Q: The starting design is an 87-residue minibinder, and its target is a response regulator receiver domain-containing protein from Pseudooceanicola nitratireducens.

Target: MGVARIFIADDDEDYLAAFRIGMESIGHKVFSVNSGAQVMDALRDGHYDIVFLDVVMPGGGAISLVHKIRLEYPDVLIVIMTGHSELYNTPVFTEGFRLATARIKKSASLDEIKAMLSSLLMPK

Starting binder: SDEELKDIVFDLREMLKEYKELYAKGDKKAVKRYYKLLKELKKFYEKLKKKYKNNKSLSRFLAKEIKDLEKNIKEYEKKYGKDDDDQ

Here is the predicted structure of the unmutated complex.
Amino acid sequence: MGVARIFIADDDEDYLAAFRIGMESIGHKVFSVNSGAQVMDALRDGHYDIVFLDVVMPGGGAISLVHKIRLEYPDVLIVIMTGHSELYNTPVFTEGFRLATARIKKSASLDEIKAMLSSLLMPK
Amino acid sequence: SDEELKDIVFDLREMLKEYKELYAKGDKKAVKRYYKLLKELKKFYEKLKKKYKNNKSLSRFLAKEIKDLEKNIKEYEKKYGKDDDDQ
Repeated sequence: MGVARIFIADDDEDYLAAFRIGMESIGHKVFSVNSGAQVMDALRDGHYDIVFLDVVMPGGGAISLVHKIRLEYPDVLIVIMTGHSELYNTPVFTEGFRLATARIKKSASLDEIKAMLSSLLMPK
Repeated sequence: SDEELKDIVFDLREMLKEYKELYAKGDKKAVKRYYKLLKELKKFYEKLKKKYKNNKSLSRFLAKEIKDLEKNIKEYEKKYGKDDDDQ
């Protein structure tokens, strides 16, 4: 089992804490920011295997960040964390999420996130 | 919440700015995507405005966003609709 370097951006500090505990319990390293404004600088300062982005954040959320990240990091794994599924199935959000790798609900269990990580991080 | 929706609208404006920049550079695919996105955003905001009609602060906020989109739609149609067909 390899240790992944996981980056997460979310303005919900309680969610960040729970996410970190869960990911560290299965052997991964977690790095976080709590605003969209911090994301691009943080990504340039480090190297990460997978990026989790909340849709709603002050300073920019997943919609604009996915495009910015993909421009600089063509192959990085980008996971969108969603809260309200009905809004996110409209054409506007389909366009906003077009360049992301996957989506997951913020209500997802640790087991669901673990399964997603296993799938996305497998060598080809 | 009002704040969450305003954050979403801000994010959508940032995405629209990226397409507008590509449109200004003459990228032909971006020109069509920009126009389509303008129209889809207007539809989306009109739907939200109806859904939240009893929230005067949010309705006023969305009305301003719709007006900005209508301005950009008119600019596009003046430049490409008239010049493509009649000239």

How does it sit?

A: Every structure and outcome here is computed, and none is measured. The binder's first helix runs past the target's Val56, Ile63 and His67, making hydrogen bonds through Asp11 and Tyr19. Its second helix covers the target's Leu87, Pro91 and Val92. Each step makes substitutions in the baseline, the best binder so far.

Q: Does L41M improve predicted binding?

A: Yes, and it becomes the baseline. In the second helix, leucine and methionine both rest against the target's Val92. Flexible methionine may fit better, but the contacts don't show why.

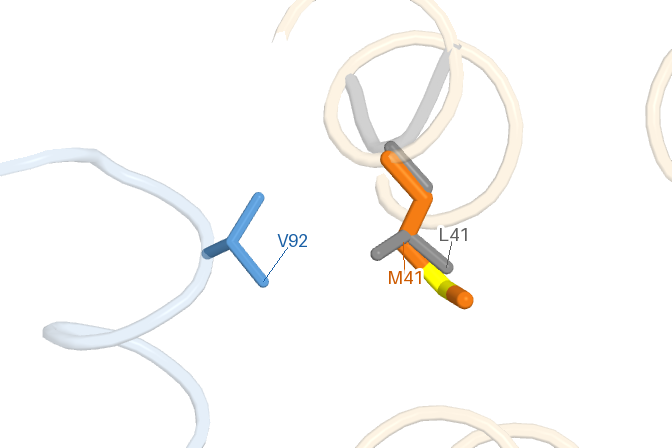
L41M beside the target's Val92, with the old side chain gray, the new one orange and target residues blue. Dashes in these pictures mark polar contacts in a single prediction; the text follows the consensus of the predictions, so the two can differ.

Q: What is the predicted effect of Y19I with R33K?

A: Strongly negative, with no reliable placement on the target. Tyr19 hydrogen-bonds to the target's Glu95 and Arg98, which isoleucine's side chain cannot do. Lysine keeps the charge that pairs Arg33 with Glu95, so I suspect the tyrosine's loss more.

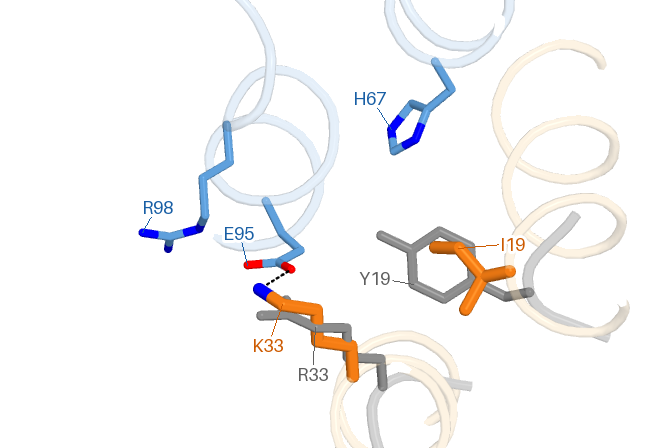
Y19I and R33K with the target's His67, Glu95 and Arg98.

Q: Does L12I compromise modelled binding?

A: Yes. Both side chains touch the target's Ile63 and Val92, so the contacts leave this unexplained. Isoleucine branches nearer the backbone and may suit the space less well.

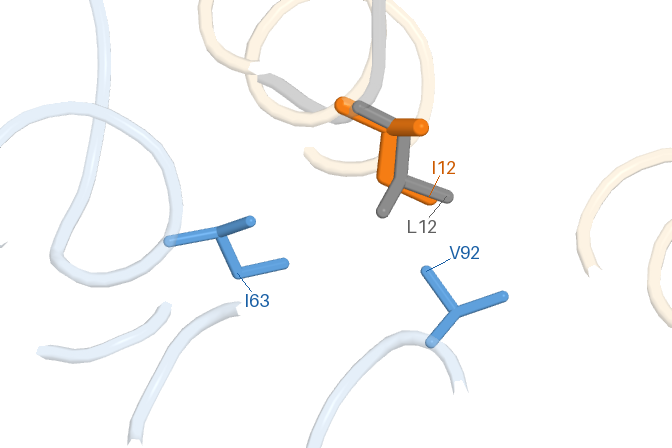
L12I with the target's Ile63 and Val92.

Q: Is predicted binding lost with E18F and E40L?

A: No, it's gained, and both carry forward. Glu18 only grazes the target, whereas phenylalanine lies against its His67, Lys68 and Leu71. Leu40 extends Glu40's contact with the target's Pro91 to Val92 and Glu95, and the binder's Lys36 gains a salt bridge to Glu95. Both substitutions plausibly bury more nonpolar surface, though their shares can't be separated.

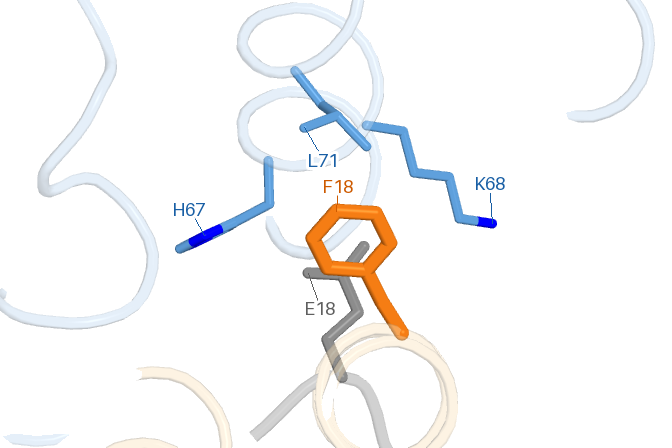
E18F with the target's His67, Lys68 and Leu71.

Q: Is D11Q expected to improve on that baseline?

A: No, binding declines. Asp11 hydrogen-bonds to the target's backbone at Gly61, Ile63 and Ser64, and to Ser64's side chain. Glutamine reaches more backbone but drops that side-chain bond. A short, negative group probably suits this spot, where a target helix begins and exposes backbone NH groups.

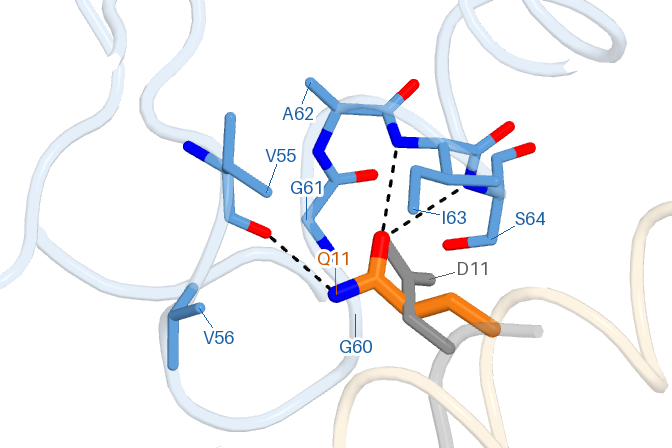
D11Q with the target's Val55, Val56 and Gly60 through Ser64.

Q: How do F10Y, F18M and M41F affect the prediction?

A: Negatively. Tyr10 gives up Phe10's contact with the target's Gly59 and Gly60. Met18 keeps Phe18's partners without its flat ring, and Phe41 presses more closely on the target's Val92. Any of the three could be responsible.

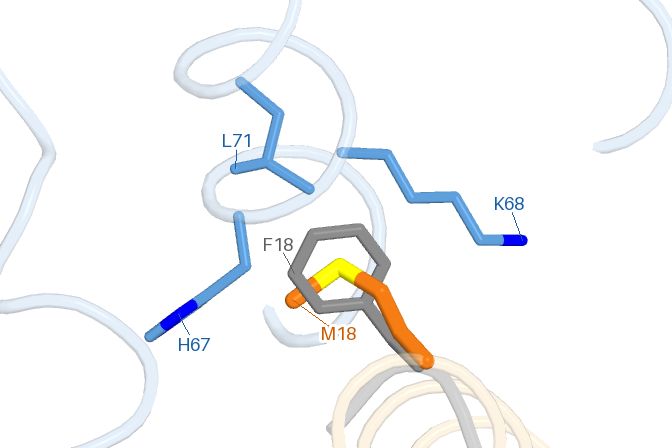
F18M with the target's His67, Lys68 and Leu71.

Q: Do F18Y and R33E compromise predicted binding?

A: Yes. Tyr18 touches the same residues as Phe18. Arg33 pairs with the target's Glu95 while sitting near its Arg98; glutamate pairs with Arg98 but sits near Glu95. Either charge thus meets one attraction and one repulsion, and the cause of the decline is unclear.

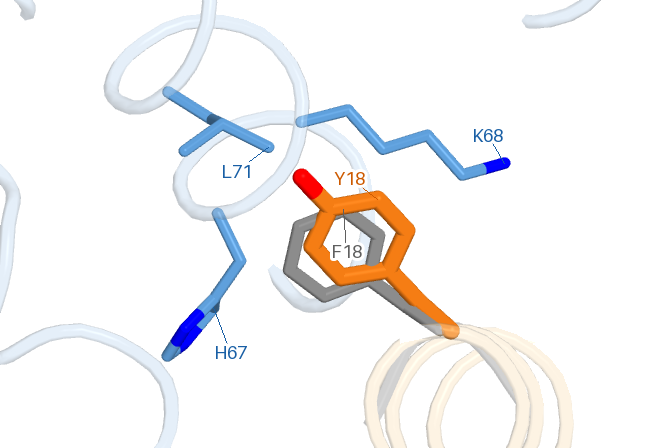
F18Y with the target's His67, Lys68 and Leu71.

Q: Is modelled binding lost with D7E, D11F and Y19H?

A: Yes, it falls sharply, and no dependable pose emerges. Asp7 lies against the target's Val56 and Pro58, and Tyr19 here bonds to its His67. Phenylalanine cannot reproduce Asp11's hydrogen bonds, a likely cost, though the other substitutions may contribute.

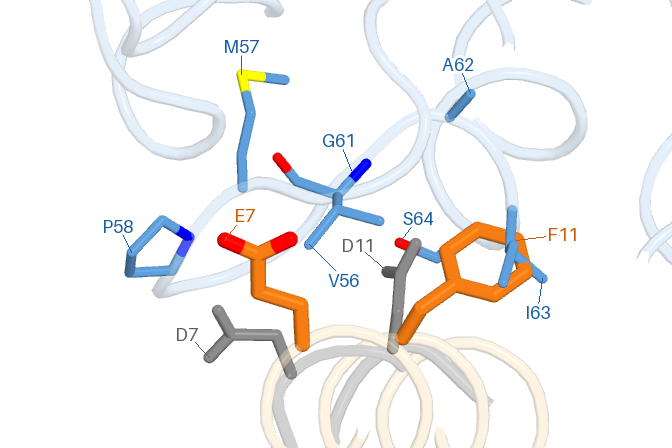
D11F and D7E laid onto the earlier pose, near the target's Val56 through Pro58 and Gly61 through Ser64.

Q: Do F18E, L40H and F44E improve predicted binding?

A: No, it declines greatly, and the binder sits differently. Glu18 moves to the target's Gly61 and Ile63, His40 keeps only Pro91, and Glu44 abandons Phe44's hold on Leu87, Val92 and Phe93. Making three hydrophobic contacts polar probably undermines the original arrangement.

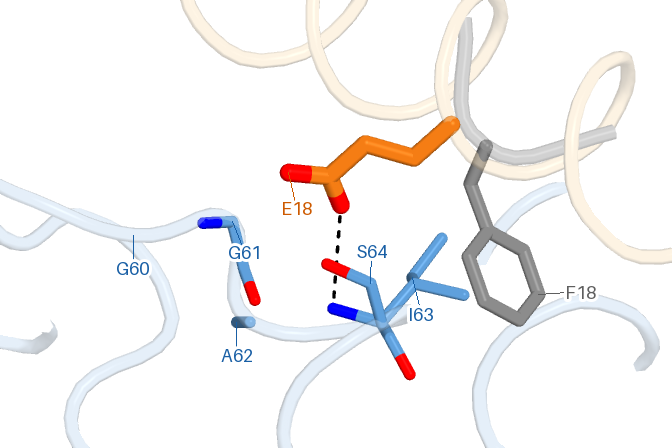
F18E near the target's Gly60 through Ser64, with the old binder laid onto the new pose.

Q: What is the computed effect of F10N, M15S and K47E?

A: Roughly neutral, so the baseline stays. Asn10 leaves the target's Gly59 and Gly60, and Glu47 loses a faint contact with its Thr90. Of Met15's partners, Ile63, Ser64, His67 and Gly96, serine keeps only Ser64. New contacts from the binder's Glu4 and Ile8 to the target's Tyr88 may compensate.

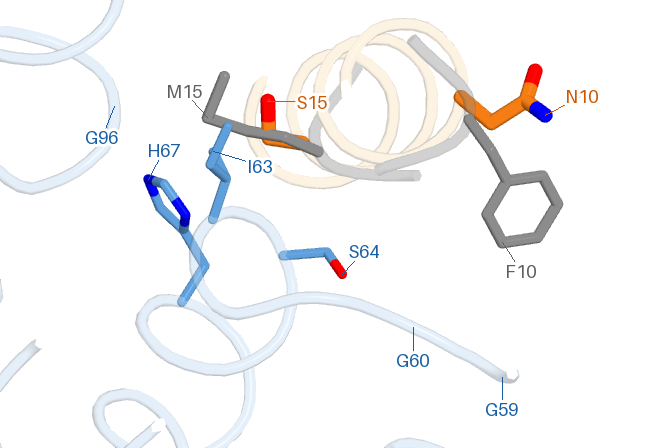
M15S and F10N with the target's Gly59, Gly60, Ile63, Ser64, His67 and Gly96.

Q: Do E3Q, M15A and L22D compromise predicted binding?

A: No, they improve it and enter the baseline. Position 3 has no lasting target contact either way, and Asp22 drops Leu22's light touch on the target's Leu71. Ala15 keeps the target's Ile63 and Ser64, while the binder's Asp11 gains a backbone bond to Ala62. A small residue at 15 may let the helix settle closer, but it isn't tested alone.

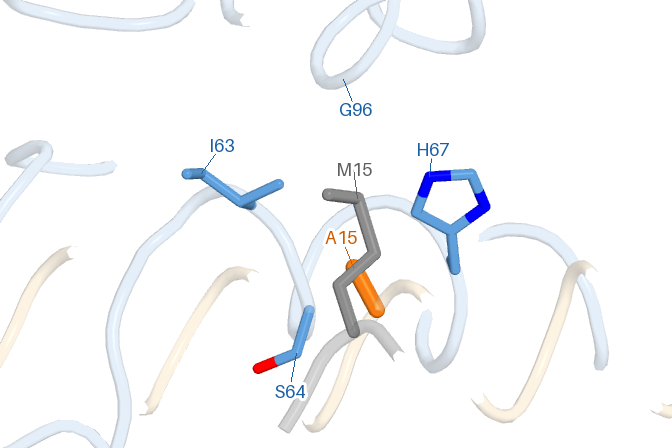
M15A with the target's Ile63, Ser64, His67 and Gly96.

Q: Is expected binding lost with L5I, K28P and K47M?

A: No, it's about preserved, and the baseline stands. Ile5 brushes the target's Leu87 as leucine does, position 28 stays out of contact, and Met47 newly skims Leu87 and Thr90. These positions seem peripheral.

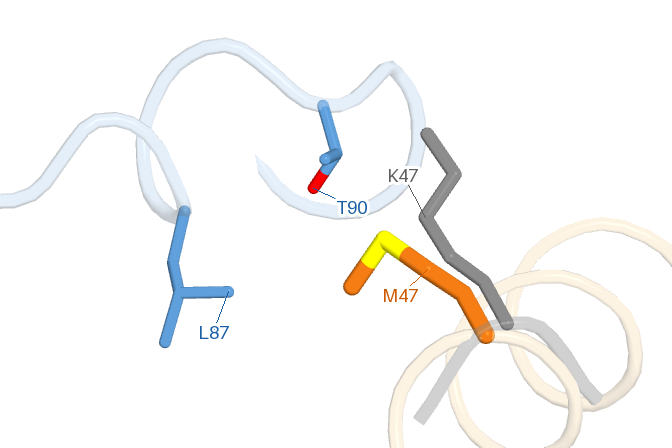
K47M with the target's Leu87 and Thr90.

Q: Do R33Y and F44K improve modelled binding?

A: No, it's far weaker, with no trustworthy pose. Arg33 lies against the target's Arg98, and Phe44 covers its Leu87, Thr90, Val92 and Phe93. Like glutamate earlier, lysine would bring charge to a largely oily patch, although R33Y may share the blame.

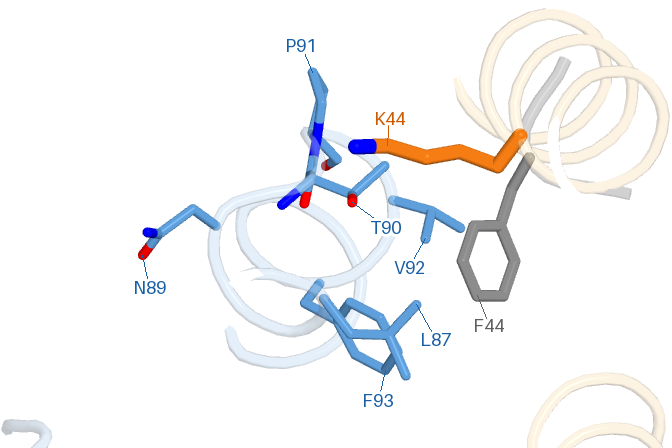
F44K laid onto the earlier pose, near the target's Leu87 and Asn89 through Phe93.

Q: What is the predicted effect of D7M with I8W?

A: About neutral, and neither is kept. Met7 adds the target's Met57 and Pro58 to Val56. Trp8 trades Val56 for Leu87, keeps Tyr88 and Phe93, and hydrogen-bonds to Tyr88. The binder's Asp11 loses its bond to the target's Gly61, perhaps offsetting the gains.

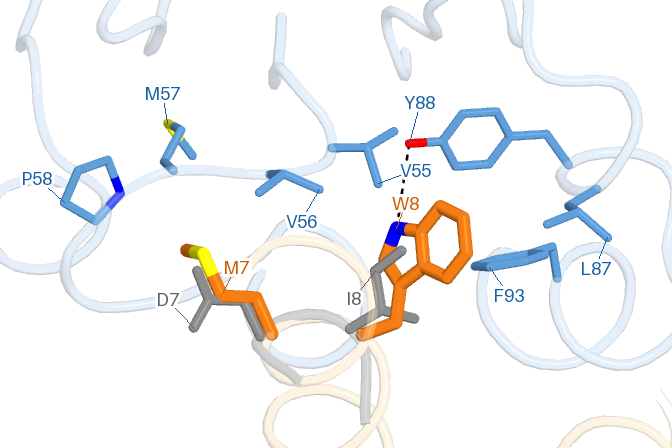
I8W and D7M with the target's Val55 through Pro58, Leu87, Tyr88 and Phe93.

Q: Do E4Y, A15Q and R33W compromise computed binding?

A: Yes, severely, leaving the pose uncertain. In the baseline, Glu4 touches the target's Val56, Ala15 its Ile63 and Ser64, and Arg33 its Arg98. All three grow larger, but methionine fits at 15 in earlier designs, so size there is an incomplete explanation.

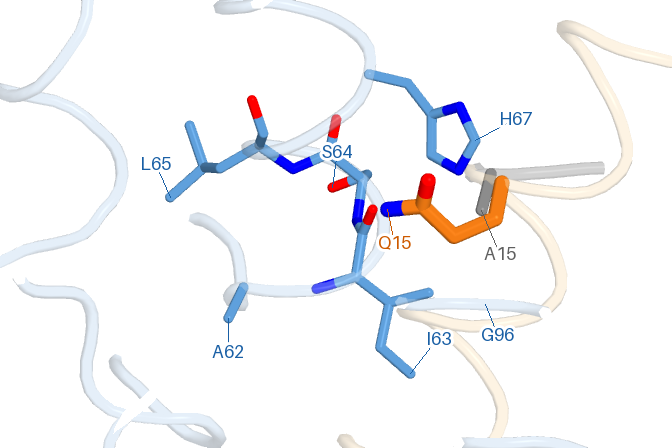
A15Q laid onto the earlier pose, near the target's Ala62 through Leu65, His67 and Gly96.

Q: Is predicted binding lost with D11L, Y19L and M41L?

A: Yes, it drops steeply, without a credible pose. Leucine at 41, beside the target's Val92, is tolerated in the starting design. The likelier cost is losing the hydrogen bonds from Asp11 to the target's Gly61 through Ser64, and from Tyr19 to its Glu95 and Arg98.

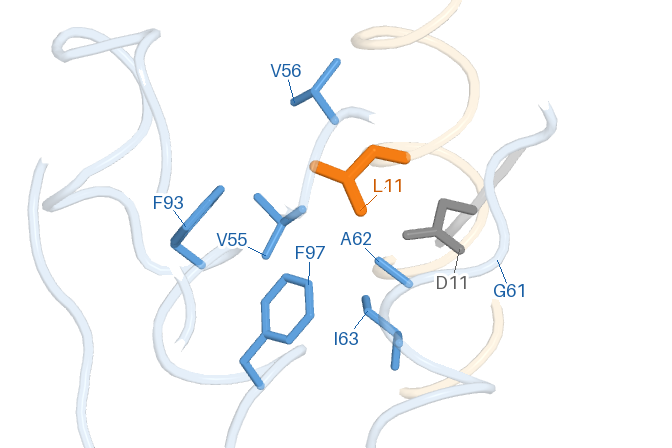
D11L near the target's Val55, Val56, Gly61 through Ile63, Phe93 and Phe97.

Q: Do D11N, Y19L and R33E improve expected binding?

A: No, it's much worse, and the binder can't be placed reliably. Asparagine keeps Asp11's size but not its charge, leucine removes Tyr19's hydrogen bonds, and glutamate reverses the charge beside the target's Arg98. Their effects can't be untangled.

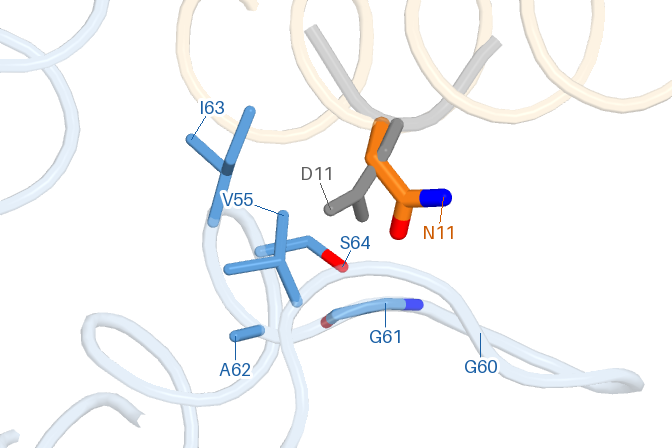
D11N laid onto the earlier pose, near the target's Val55 and Gly60 through Ser64.

Q: How do Y19K and M41I affect predicted binding?

A: Very negatively, with no convincing pose. Met41 only skims the target's Val92, whereas Tyr19 lies against its His67 and bonds to Glu95 and Arg98. Lysine could pair with Glu95, but lacks the ring and hydroxyl. Every variant replacing Tyr19 fares far worse, though each carries other substitutions.

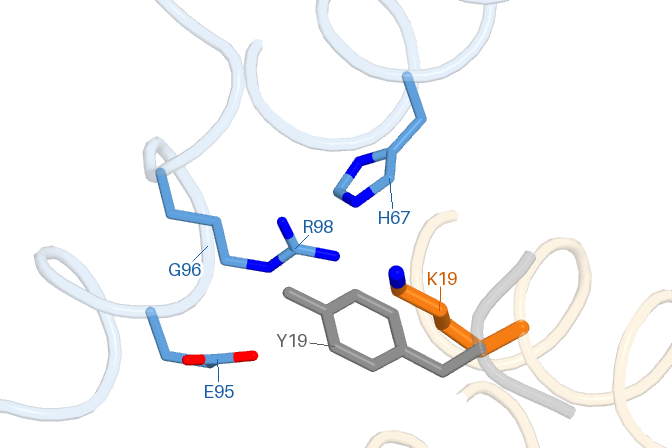
Y19K near the target's His67, Glu95, Gly96 and Arg98.

Q: Which design is best overall?

A: The one carrying E3Q, M15A, E18F, L22D, E40L and L41M. It is predicted to bind far better than the start, with a confidently modelled interface.

Final binder: SDQELKDIVFDLREALKFYKEDYAKGDKKAVKRYYKLLKLMKKFYEKLKKKYKNNKSLSRFLAKEIKDLEKNIKEYEKKYGKDDDDQ

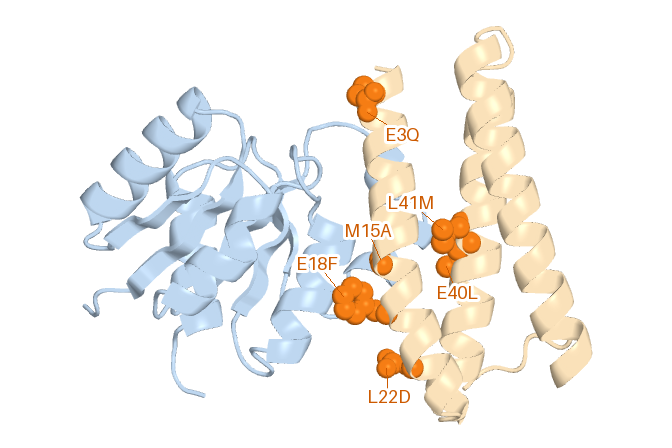
The final complex, with the target pale blue, the binder pale orange and side chains that differ from the start as orange spheres.

Q: What does this target want from a binder?

A: The predictions favor two polar anchors: Asp11 against the target's Gly61 through Ser64, and Tyr19 reaching its Glu95 and Arg98. Around them they favor hydrophobic packing, with Phe18 on the target's His67, Lys68 and Leu71, Leu12 on its Ile63 and Val92, Leu40 on Pro91 and Val92, and Phe44 on Leu87, Val92 and Phe93. Methionine is preferred to leucine at 41, and a small alanine suffices at 15.

They argue against replacing either anchor, isoleucine at 12 and charge at 44, and extra bulk at 7 and 8 brings no clear gain. Only the preferences at 11, 12 and 41 rest on single substitutions; the others are inferred from combinations.